Nanobody variants against the molybdopterin synthase catalytic subunit

Target, the molybdopterin synthase catalytic subunit from Thermodesulfobacteriaceae: MVFKDYQAYLEKKEELTKKLLGKFGCVVEFNGFVREYDLKGGEVVPAEGMFIKDEVFNYLEDIRKNTIEKFGLIEVIIYHNQGFLKVGDRVTGFAIFAKHRYEAFEALQYLINEVKKYH

Starting nanobody (VHH): QVQLVESGGGLVQAGGSLRLSCAASGFTSSDSLTGWYRQAPGKQRELVAAISDSGETFYGDSVKGRFTISRGNAKNTVYLQMNSLSVEDTAVYYCARFRGGLSVLLSLADPAYWGQGTQVTVSS

In silico complex, binder last:
């Protein structure tokens, strides 16, 4: 479940929280945002925004499924933005439903790294 | 080799209009964005507008509603229509192209190619 619409992502997260009650021991969430700076070779440089091609969505469902399988998770949902983004705009939203926190933390790091390959 | 040539700069009265052109030649297949930057005396160069190969547009807050970025029929030309100009728009305007990829950061360090600039001067 990959979402282009943040509100739809939030509604699904609430739905899953209710439906999976008792099955998960934690939900780990990550939110990525456009910063007013970037780091280039150890230097801070100003940033006006970013542009993300719609083609990023060609990869996210496979990344989501692989993350669930690799770490034995209950569910993962992904929000990703696209197009021109201004400073402060949300880029990503991840929610990981897991039995225990240890696999959730490892899975979050894996998920971030896999999605970042397309940034 | 990619070359970017700006044209259309000049002197204009406040409230007037100018149209800038950026013609690109050379290697362009991996480039996904064209941007217009400007630099006023004593200020940092700032992003004014950008356009993607698919026609999506971005505008800085100070120019939104007054400036329009567009692509020419020949895909190697990008235009900046500047309306309702004021003295604060006086600057050297630079065309820039970004290296391609699925994600591009809009920062001064990220353009791969820069033009030499064209002067825009707005008189009161």
């Amino acid at each position: 479940m990959v979402f282009k619409d943040y509100q739809a992502y939030l509604e699904k997260k609430e739905e899953l929280t209710k439906k999976l009650l008792g099955k998960f021991g934690c939900v780990v969430e990550f939110n990525g945002f456009v910063r007013e700076y970037d780091l280039k070779g150890g230097e801070v440089v100003p940033a006006e925004g970013m542009f993300i091609k719609d083609e990023v969505f060609n990869y996210l469902e496979d990344i989501r499924k692989n993350t669930i399988e690799k770490f034995g998770l209950i569910e993962v949902i992904i929000y990703h933005n696209q197009g021109f983004l201004k400073v402060g705009d949300r880029v990503t939203g991840f929610a990981i439903f897991a039995k225990h926190r240890y696999e959730a933390f490892e899975a979050l790091q894996y998920l971030i790294n896999e999605v970042k390959k397309y940034h | 080799q990619v070359q970017l040539v700006e044209s259309g700069g000049g002197l204009v009265q406040a409230g007037g209009s100018l149209r800038l052109s950026c013609a690109a030649s050379g290697f362009t297949s991996s480039d996904s964005l064209t941007g217009w930057y400007r630099q006023a005396p004593g200020k940092q160069r700032e992003l004014v507008a950008a356009i993607s190969d698919s026609g999506e547009t971005f505008y800085g807050d100070s120019v939104k509603g007054r400036f329009t970025i567009s692509r020419g029929n020949a895909k190697n030309t990008v235009y900046l229509q500047m309306n309702s100009l004021s003295v604060e728009d006086t600057a050297v305007y630079y065309c820039a192209r970004f290296r391609g990829g699925l994600s591009v950061l809009l920062s001064l360090a990220d353009p791969a190619y820069w033009g030499q600039g064209t002067q825009v001067t707005v008189s009161s």

The site centres on the target strand that runs from Glu48 to Ile52, together with nearby loop residues (Lys53, Phe84, Lys86, His119), helical residues (Glu55, Tyr59, Tyr118) and a strand bearing Asp38 and Lys40. In the starting design, CDR3 residues Leu102, Val104 and Leu106 form backbone hydrogen bonds with target Lys53, Phe51 and Glu48/Gly49, respectively. Binder Leu33 and several CDR2 residues cover target Phe51 and Phe84, while binder Asp61 and Asp110 form salt bridges with target Lys86 and Lys40, respectively.

Residues are numbered sequentially along each chain, not by an antibody scheme. All structures and outcomes here are computed predictions, and none is a laboratory measurement. Each variant is built from and compared with the template, meaning the best design so far.

(1) The edit p.Ala112Gly, in CDR3, makes predicted binding stronger. Neither residue has a lasting contact with the target, but the pose shifts. Binder Val104 takes over from Leu102 the backbone bond to target Lys53 and the contact with target Glu55, and binder Ser103 also bonds to Lys53. Glycine may act indirectly, by giving the loop more backbone freedom. This variant becomes the template.

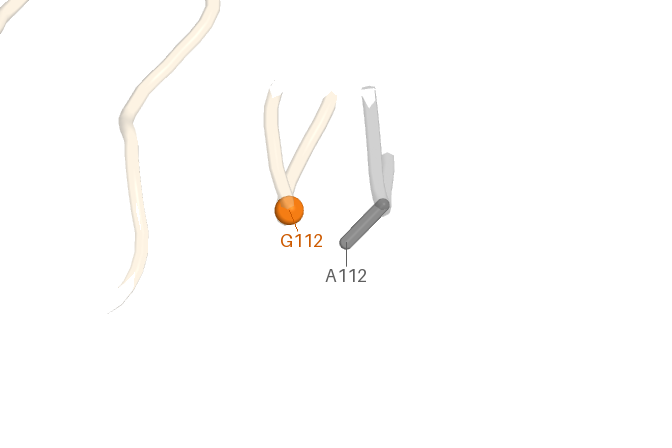
The edit p.Ala112Gly, with no target residue near enough to draw; close-ups show the old side chain in gray, the new one in orange and target residues in blue. Each close-up shows one of several predicted models, with close polar atoms joined by dashes; a bond that most other predictions lack is treated as absent in the text.

(2) With p.Gly101Asp, p.Val104Met and p.Ser107Val together in CDR3, predicted affinity decreases sharply. In the template, binder Gly101 hydrogen-bonds to target Lys53, binder Val104 rests against target Glu55, Val56 and Tyr118, and binder Ser107 grazes target Gly49 and Met50. The variant cannot be placed reliably, so its contacts are unknown. A longer side chain at 104 or the loss of a flexible glycine could disturb the loop, but the effects are not separable. The template is unchanged.

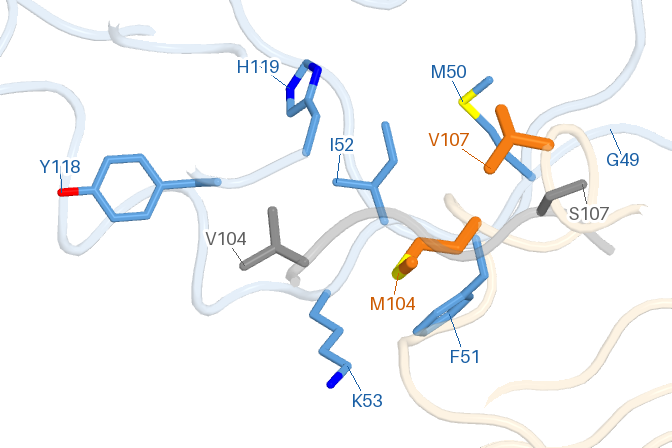
The edits p.Val104Met and p.Ser107Val, overlaid on the template pose, with target Gly49 to Lys53, Tyr118 and His119.

(3) Combining p.Leu33Trp in CDR1, p.Ser52Val in CDR2 and p.Val104Tyr in CDR3 gives much weaker predicted binding. Binder Leu33 and Ser52 both meet target Phe51 in the template, and binder Val104 forms backbone bonds with target Lys53 and Tyr118. No dependable pose emerges for the variant. Every edit enlarges a residue already in contact, so crowding is plausible, although no single edit can be blamed. None is kept.

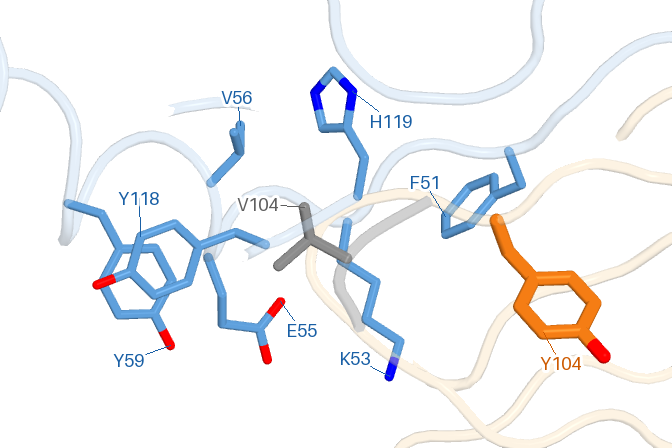
The edit p.Val104Tyr, overlaid on the template pose, with target residues including Glu55, Val56, Tyr59 and Tyr118.

(4) Predicted affinity decreases greatly with the single CDR3 edit p.Leu106Gln. In the template, the leucine lies against target Phe51 and Lys53 and pairs its backbone with that of Phe51. With glutamine, the binder has no well-defined position. Glutamine offers the same backbone groups, so the result suggests that a nonpolar side chain helps hold this pairing together, whereas an amide is costly to withdraw from water. Leucine stays.

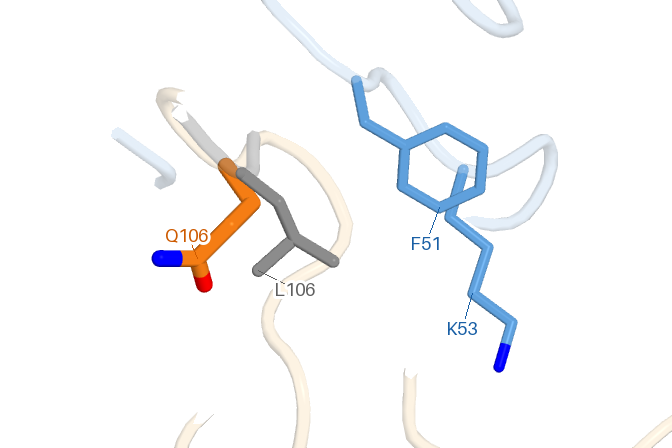
The edit p.Leu106Gln beside target Phe51 and Lys53.

(5) The CDR2 edit p.Ser52Asp leaves predicted binding about the same. Aspartate keeps the serine's contact with target Phe51 and also reaches Phe84. Elsewhere, binder Asp31 gains a salt bridge with target Lys53, and binder Leu47 engages target Glu48. These additions bring no net benefit, perhaps because a carboxylate is an indifferent partner for aromatic rings. The edit is not carried forward.

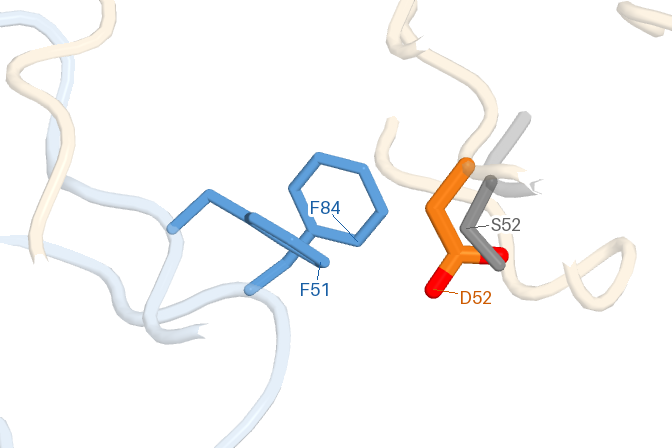
The edit p.Ser52Asp with target Phe51 and Phe84.

(6) With p.Asp110Asn in CDR3, predicted affinity increases. The aspartate has no persistent contact in the template, whereas asparagine lightly touches target Asp38 and Lys40. The pose shifts, and binder Leu102 recovers from Val104 the backbone bond to target Lys53, as in the starting design. Binder Leu47 also gains a backbone hydrogen bond to target Glu48. Removing a negative charge may ease the loop's approach to target Asp38. This variant is the new template.

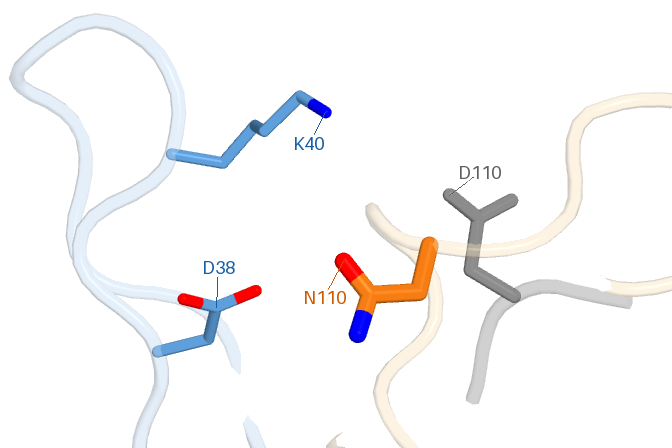
The edit p.Asp110Asn near target Asp38 and Lys40.

(7) The CDR3 edits p.Gly101Lys, p.Ser107Arg and p.Ala109Met make predicted binding far weaker. In the template, binder Gly101 skims target Lys53, binder Ser107 hydrogen-bonds to target Asp38 and touches Ala47, and binder Ala109 sits against target Lys40. The variant yields no trustworthy pose. Long side chains may not fit where these small ones lie, and added positive charge near the target lysines could contribute. The individual effects are unresolved, and the template stands.

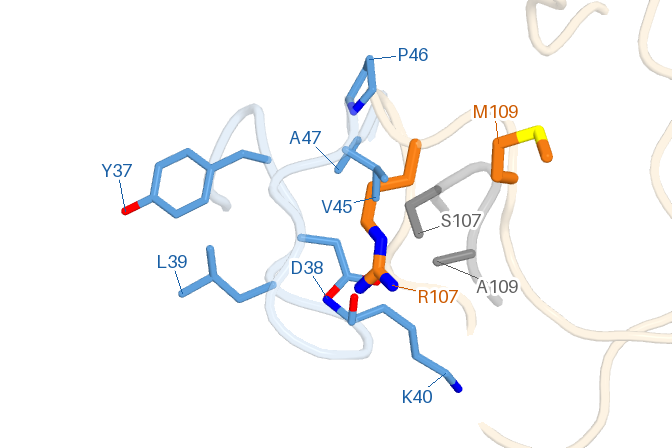
The edits p.Ser107Arg and p.Ala109Met, overlaid on the template pose, with target Tyr37 to Lys40 and Val45 to Ala47.

(8) Predicted affinity is essentially unchanged by p.Val104Ile in CDR3. Valine and isoleucine make the same backbone hydrogen bond with target Phe51. Both are beta-branched and suit an extended chain, which probably explains why the extra carbon matters little in this pose. The template retains valine.

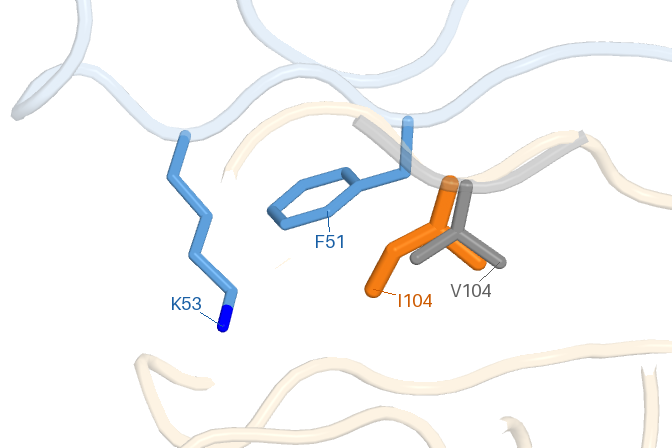
The edit p.Val104Ile with target Phe51 and Lys53.

(9) A variant carrying p.Asp53Ser in CDR2 with p.Ser103Ala and p.Val104Ile in CDR3 shows stronger predicted binding. Binder position 53 has no stable contact before or after. Binder Ala103 touches target His119 as the serine does, and Ile104 keeps the backbone bond to target Phe51. Nearby, binder Leu105 gains target Met50, while binder Ser107 loses target Ala47. Since p.Val104Ile alone is neutral, the gain probably requires at least one of the other edits. All three enter the template.

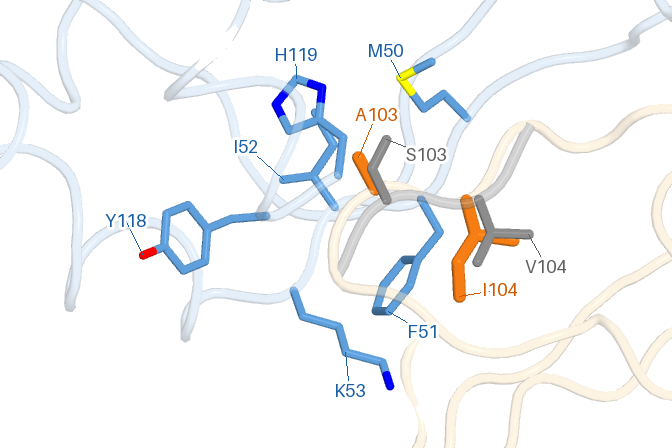
The edits p.Ser103Ala and p.Val104Ile with target Met50 to Lys53, Tyr118 and His119.

(10) After p.Leu33Phe in CDR1, predicted binding is much weaker. The template's leucine fits against target Phe51 and Phe84, and with phenylalanine the complex no longer settles into a reliable arrangement. An aromatic patch does not necessarily have room for another ring. The result suggests a size or shape limit here, consistent with the tryptophan-containing variant 3. The edit is dropped.

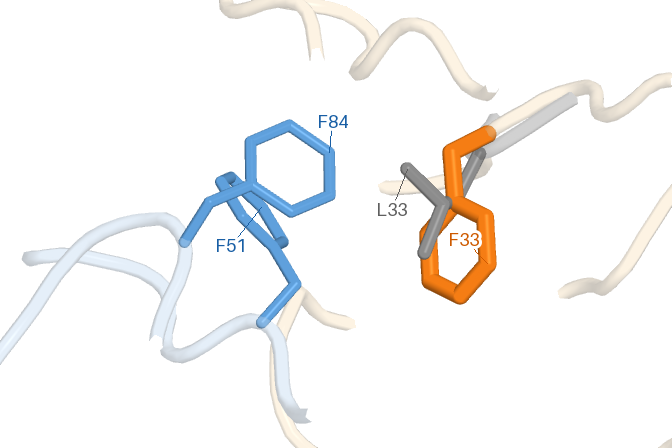
The edit p.Leu33Phe, overlaid on the template pose, with target Phe51 and Phe84.

(11) The CDR1 edit p.Ser32Ala causes a large decrease in predicted affinity. Neither residue contacts the target consistently, yet the pose moves. Binder Gln44 loses target Pro46 and binder Glu56 loses target Phe51, while binder Ser52 and Phe58 pick up target Phe84 and Lys86, respectively. These exchanges do not explain the size of the loss; the serine hydroxyl may support the shape of CDR1. Serine remains in the template.

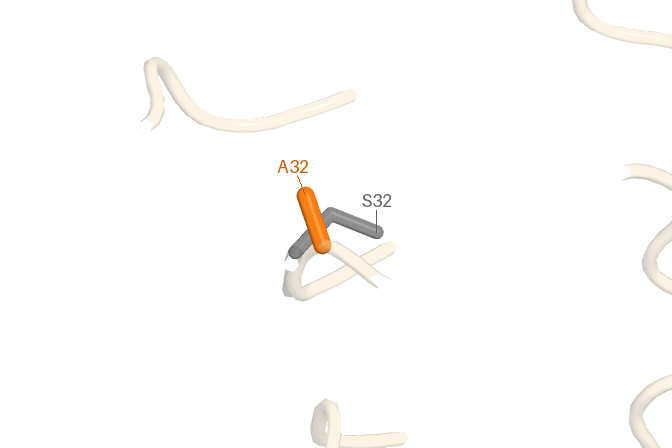
The edit p.Ser32Ala, with the template binder overlaid on the new pose and no target residue near enough to draw.

(12) When p.Gly100Pro, p.Leu108Glu and p.Pro111Val are combined in CDR3, predicted affinity increases. Binder Leu108 touches target Pro46 and shares a backbone bond with it, whereas Glu108 forms a salt bridge with target Lys40 and lies against Val45. Binder positions 100 and 111 remain without regular contacts. Elsewhere, binder Ala103 gains target Ile52, and binder Arg99 is no longer close to the like-charged target Lys40. Better charge matching is a plausible cause, but relocating a proline may also reshape the loop. The edits are carried forward together.

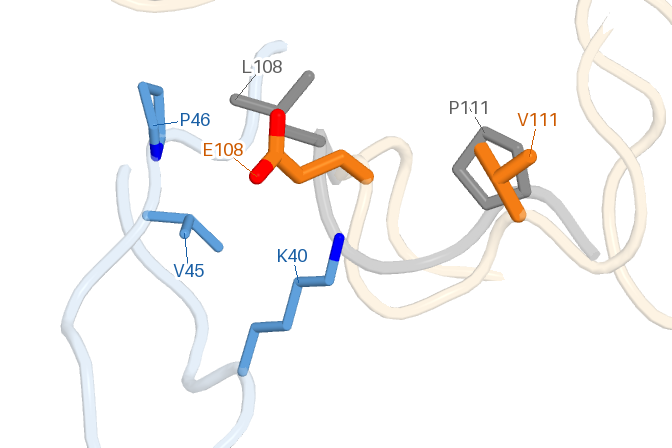
The edits p.Leu108Glu and p.Pro111Val with target Lys40, Val45 and Pro46.

(13) Predicted binding is weaker with p.Leu102Arg in CDR3. Arginine preserves the backbone bond to target Lys53, trades contact with target Tyr59 for His119, and adds a salt bridge with target Glu55. However, binder Ala103 and Leu105 lose target Ile52 and Arg35, respectively, and binder Arg99 again approaches target Lys40. Accommodating the long, charged side chain may cost more along the loop than the salt bridge returns. The template keeps leucine.

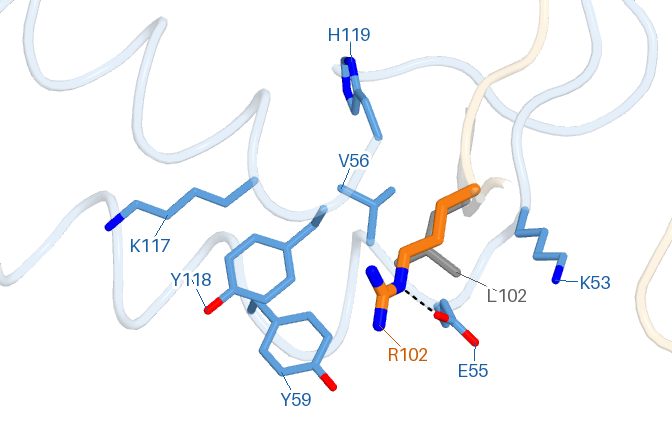
The edit p.Leu102Arg with target residues including Lys53, Glu55, Tyr59, Tyr118 and His119.

(14) With p.Ala103Phe in CDR3, predicted affinity decreases steeply. Alanine touches target Ile52 and His119, and the ring extends further to target Val56, His80 and Tyr118. Meanwhile, binder Gln44, Phe58 and Leu105 lose their respective contacts with target Pro46, Glu48 and Arg35. The bulky ring may gain its local contacts at the expense of the overall fit. The variant is set aside.

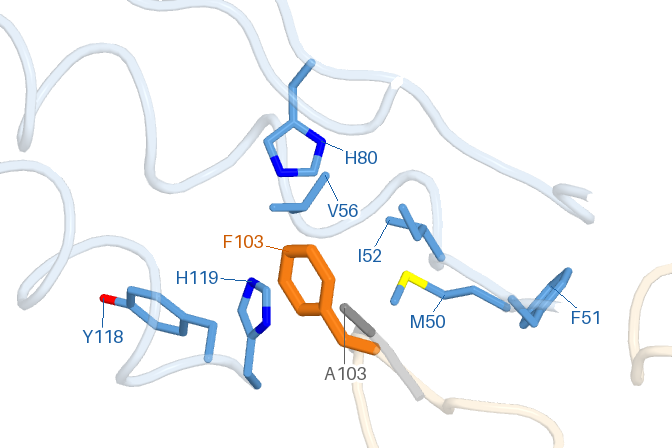
The edit p.Ala103Phe with target residues including Ile52, Val56, His80, Tyr118 and His119.

(15) The CDR2 edit p.Thr57Ser has no appreciable effect on predicted binding. Both residues only brush target Phe84, so the threonine's methyl group appears to contribute little to the interface. The template stays as it is.

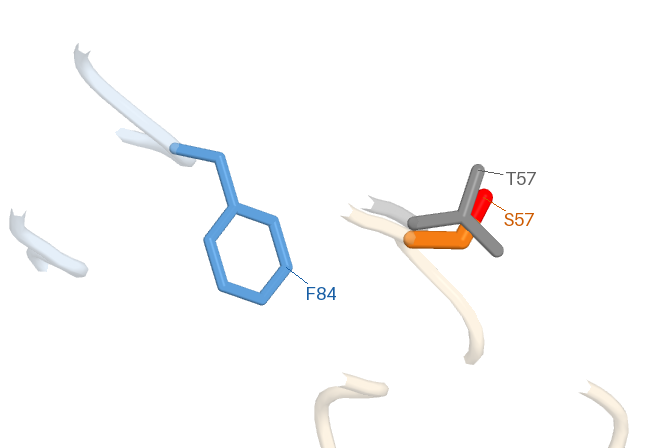
The edit p.Thr57Ser near target Phe84.

(16) Predicted affinity holds roughly steady with p.Asp31Gln in CDR1. The aspartate's salt bridge with target Lys53 disappears, and glutamine finds no lasting partner. Binder Phe58 also loses contact with target Glu48. The bridge therefore seems dispensable, as is common when water competes for charged groups. The edit is not adopted.

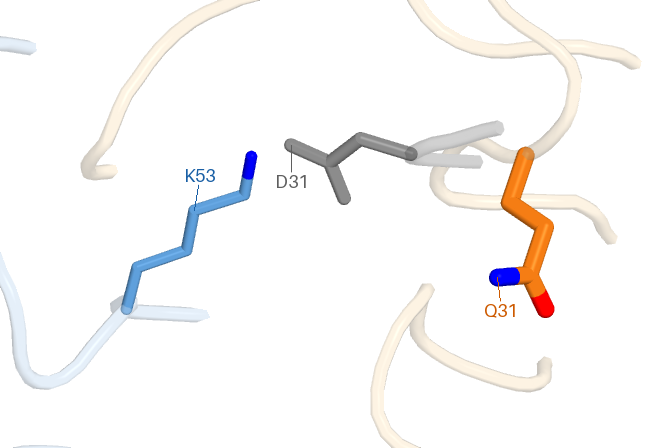
The edit p.Asp31Gln near target Lys53.

(17) The CDR3 edit p.Leu102Gly gives about the same predicted binding as the template. Glycine gives up the leucine's packing against target Lys53, Glu55, Tyr59 and Tyr118, but keeps the backbone bond to Lys53 and adds another to target His119. Binder Leu105 gains target Met50, and binder Asp61 loses its salt bridge with target Lys86. Backbone bonding may matter more than the side chain here, or the new contacts may offset those lost. The template is retained.

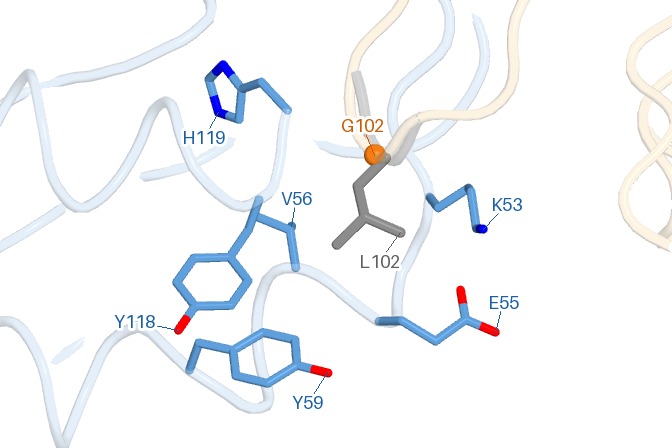
The edit p.Leu102Gly with target residues including Lys53, Glu55, Tyr59, Tyr118 and His119.

The best design overall is variant 12: QVQLVESGGGLVQAGGSLRLSCAASGFTSSDSLTGWYRQAPGKQRELVAAISSSGETFYGDSVKGRFTISRGNAKNTVYLQMNSLSVEDTAVYYCARFRPGLAILLSEANVGYWGQGTQVTVSS

It carries p.Asp53Ser, p.Gly100Pro, p.Ser103Ala, p.Val104Ile, p.Leu108Glu, p.Asp110Asn, p.Pro111Val and p.Ala112Gly. Its predicted binding is much stronger than that of the starting design, and its interface is modelled with confidence.

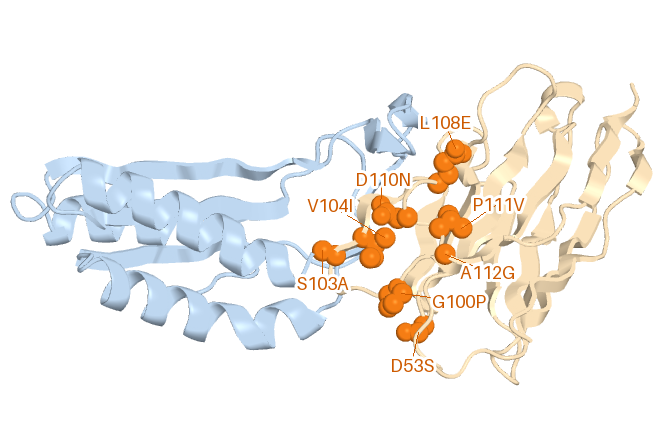
The whole final complex, with the target in pale blue, the binder in pale orange and the side chains that differ from the start as orange spheres.

Against this target, the predictions favor an extended CDR3 whose positions 102, 104 and 106 bond through their backbone to the target segment from Glu48 to Lys53. Binder position 102 accepts leucine or glycine, 103 suits a small residue, and 104 accepts valine or isoleucine. Binder position 106 favors nonpolar leucine, which in the final design lies against target Met50 and Phe84. The aromatic patch of target Phe51 and Phe84 is covered by binder Leu33 together with Ala50, Ser52, Glu56 and Phe58.

Near target Asp38 and Lys40, the favored binder has a neutral amide at 110, small residues at 107 and 109, and glutamate at 108, although only the amide is tested in isolation. The predictions disfavor aromatic bulk at binder positions 33 and 103, glutamine at 106, arginine at 102 and alanine in place of Ser32. Extra contacts or salt bridges do not by themselves increase predicted affinity, and residues with no direct contact, such as binder 32 and 112, can alter the whole pose.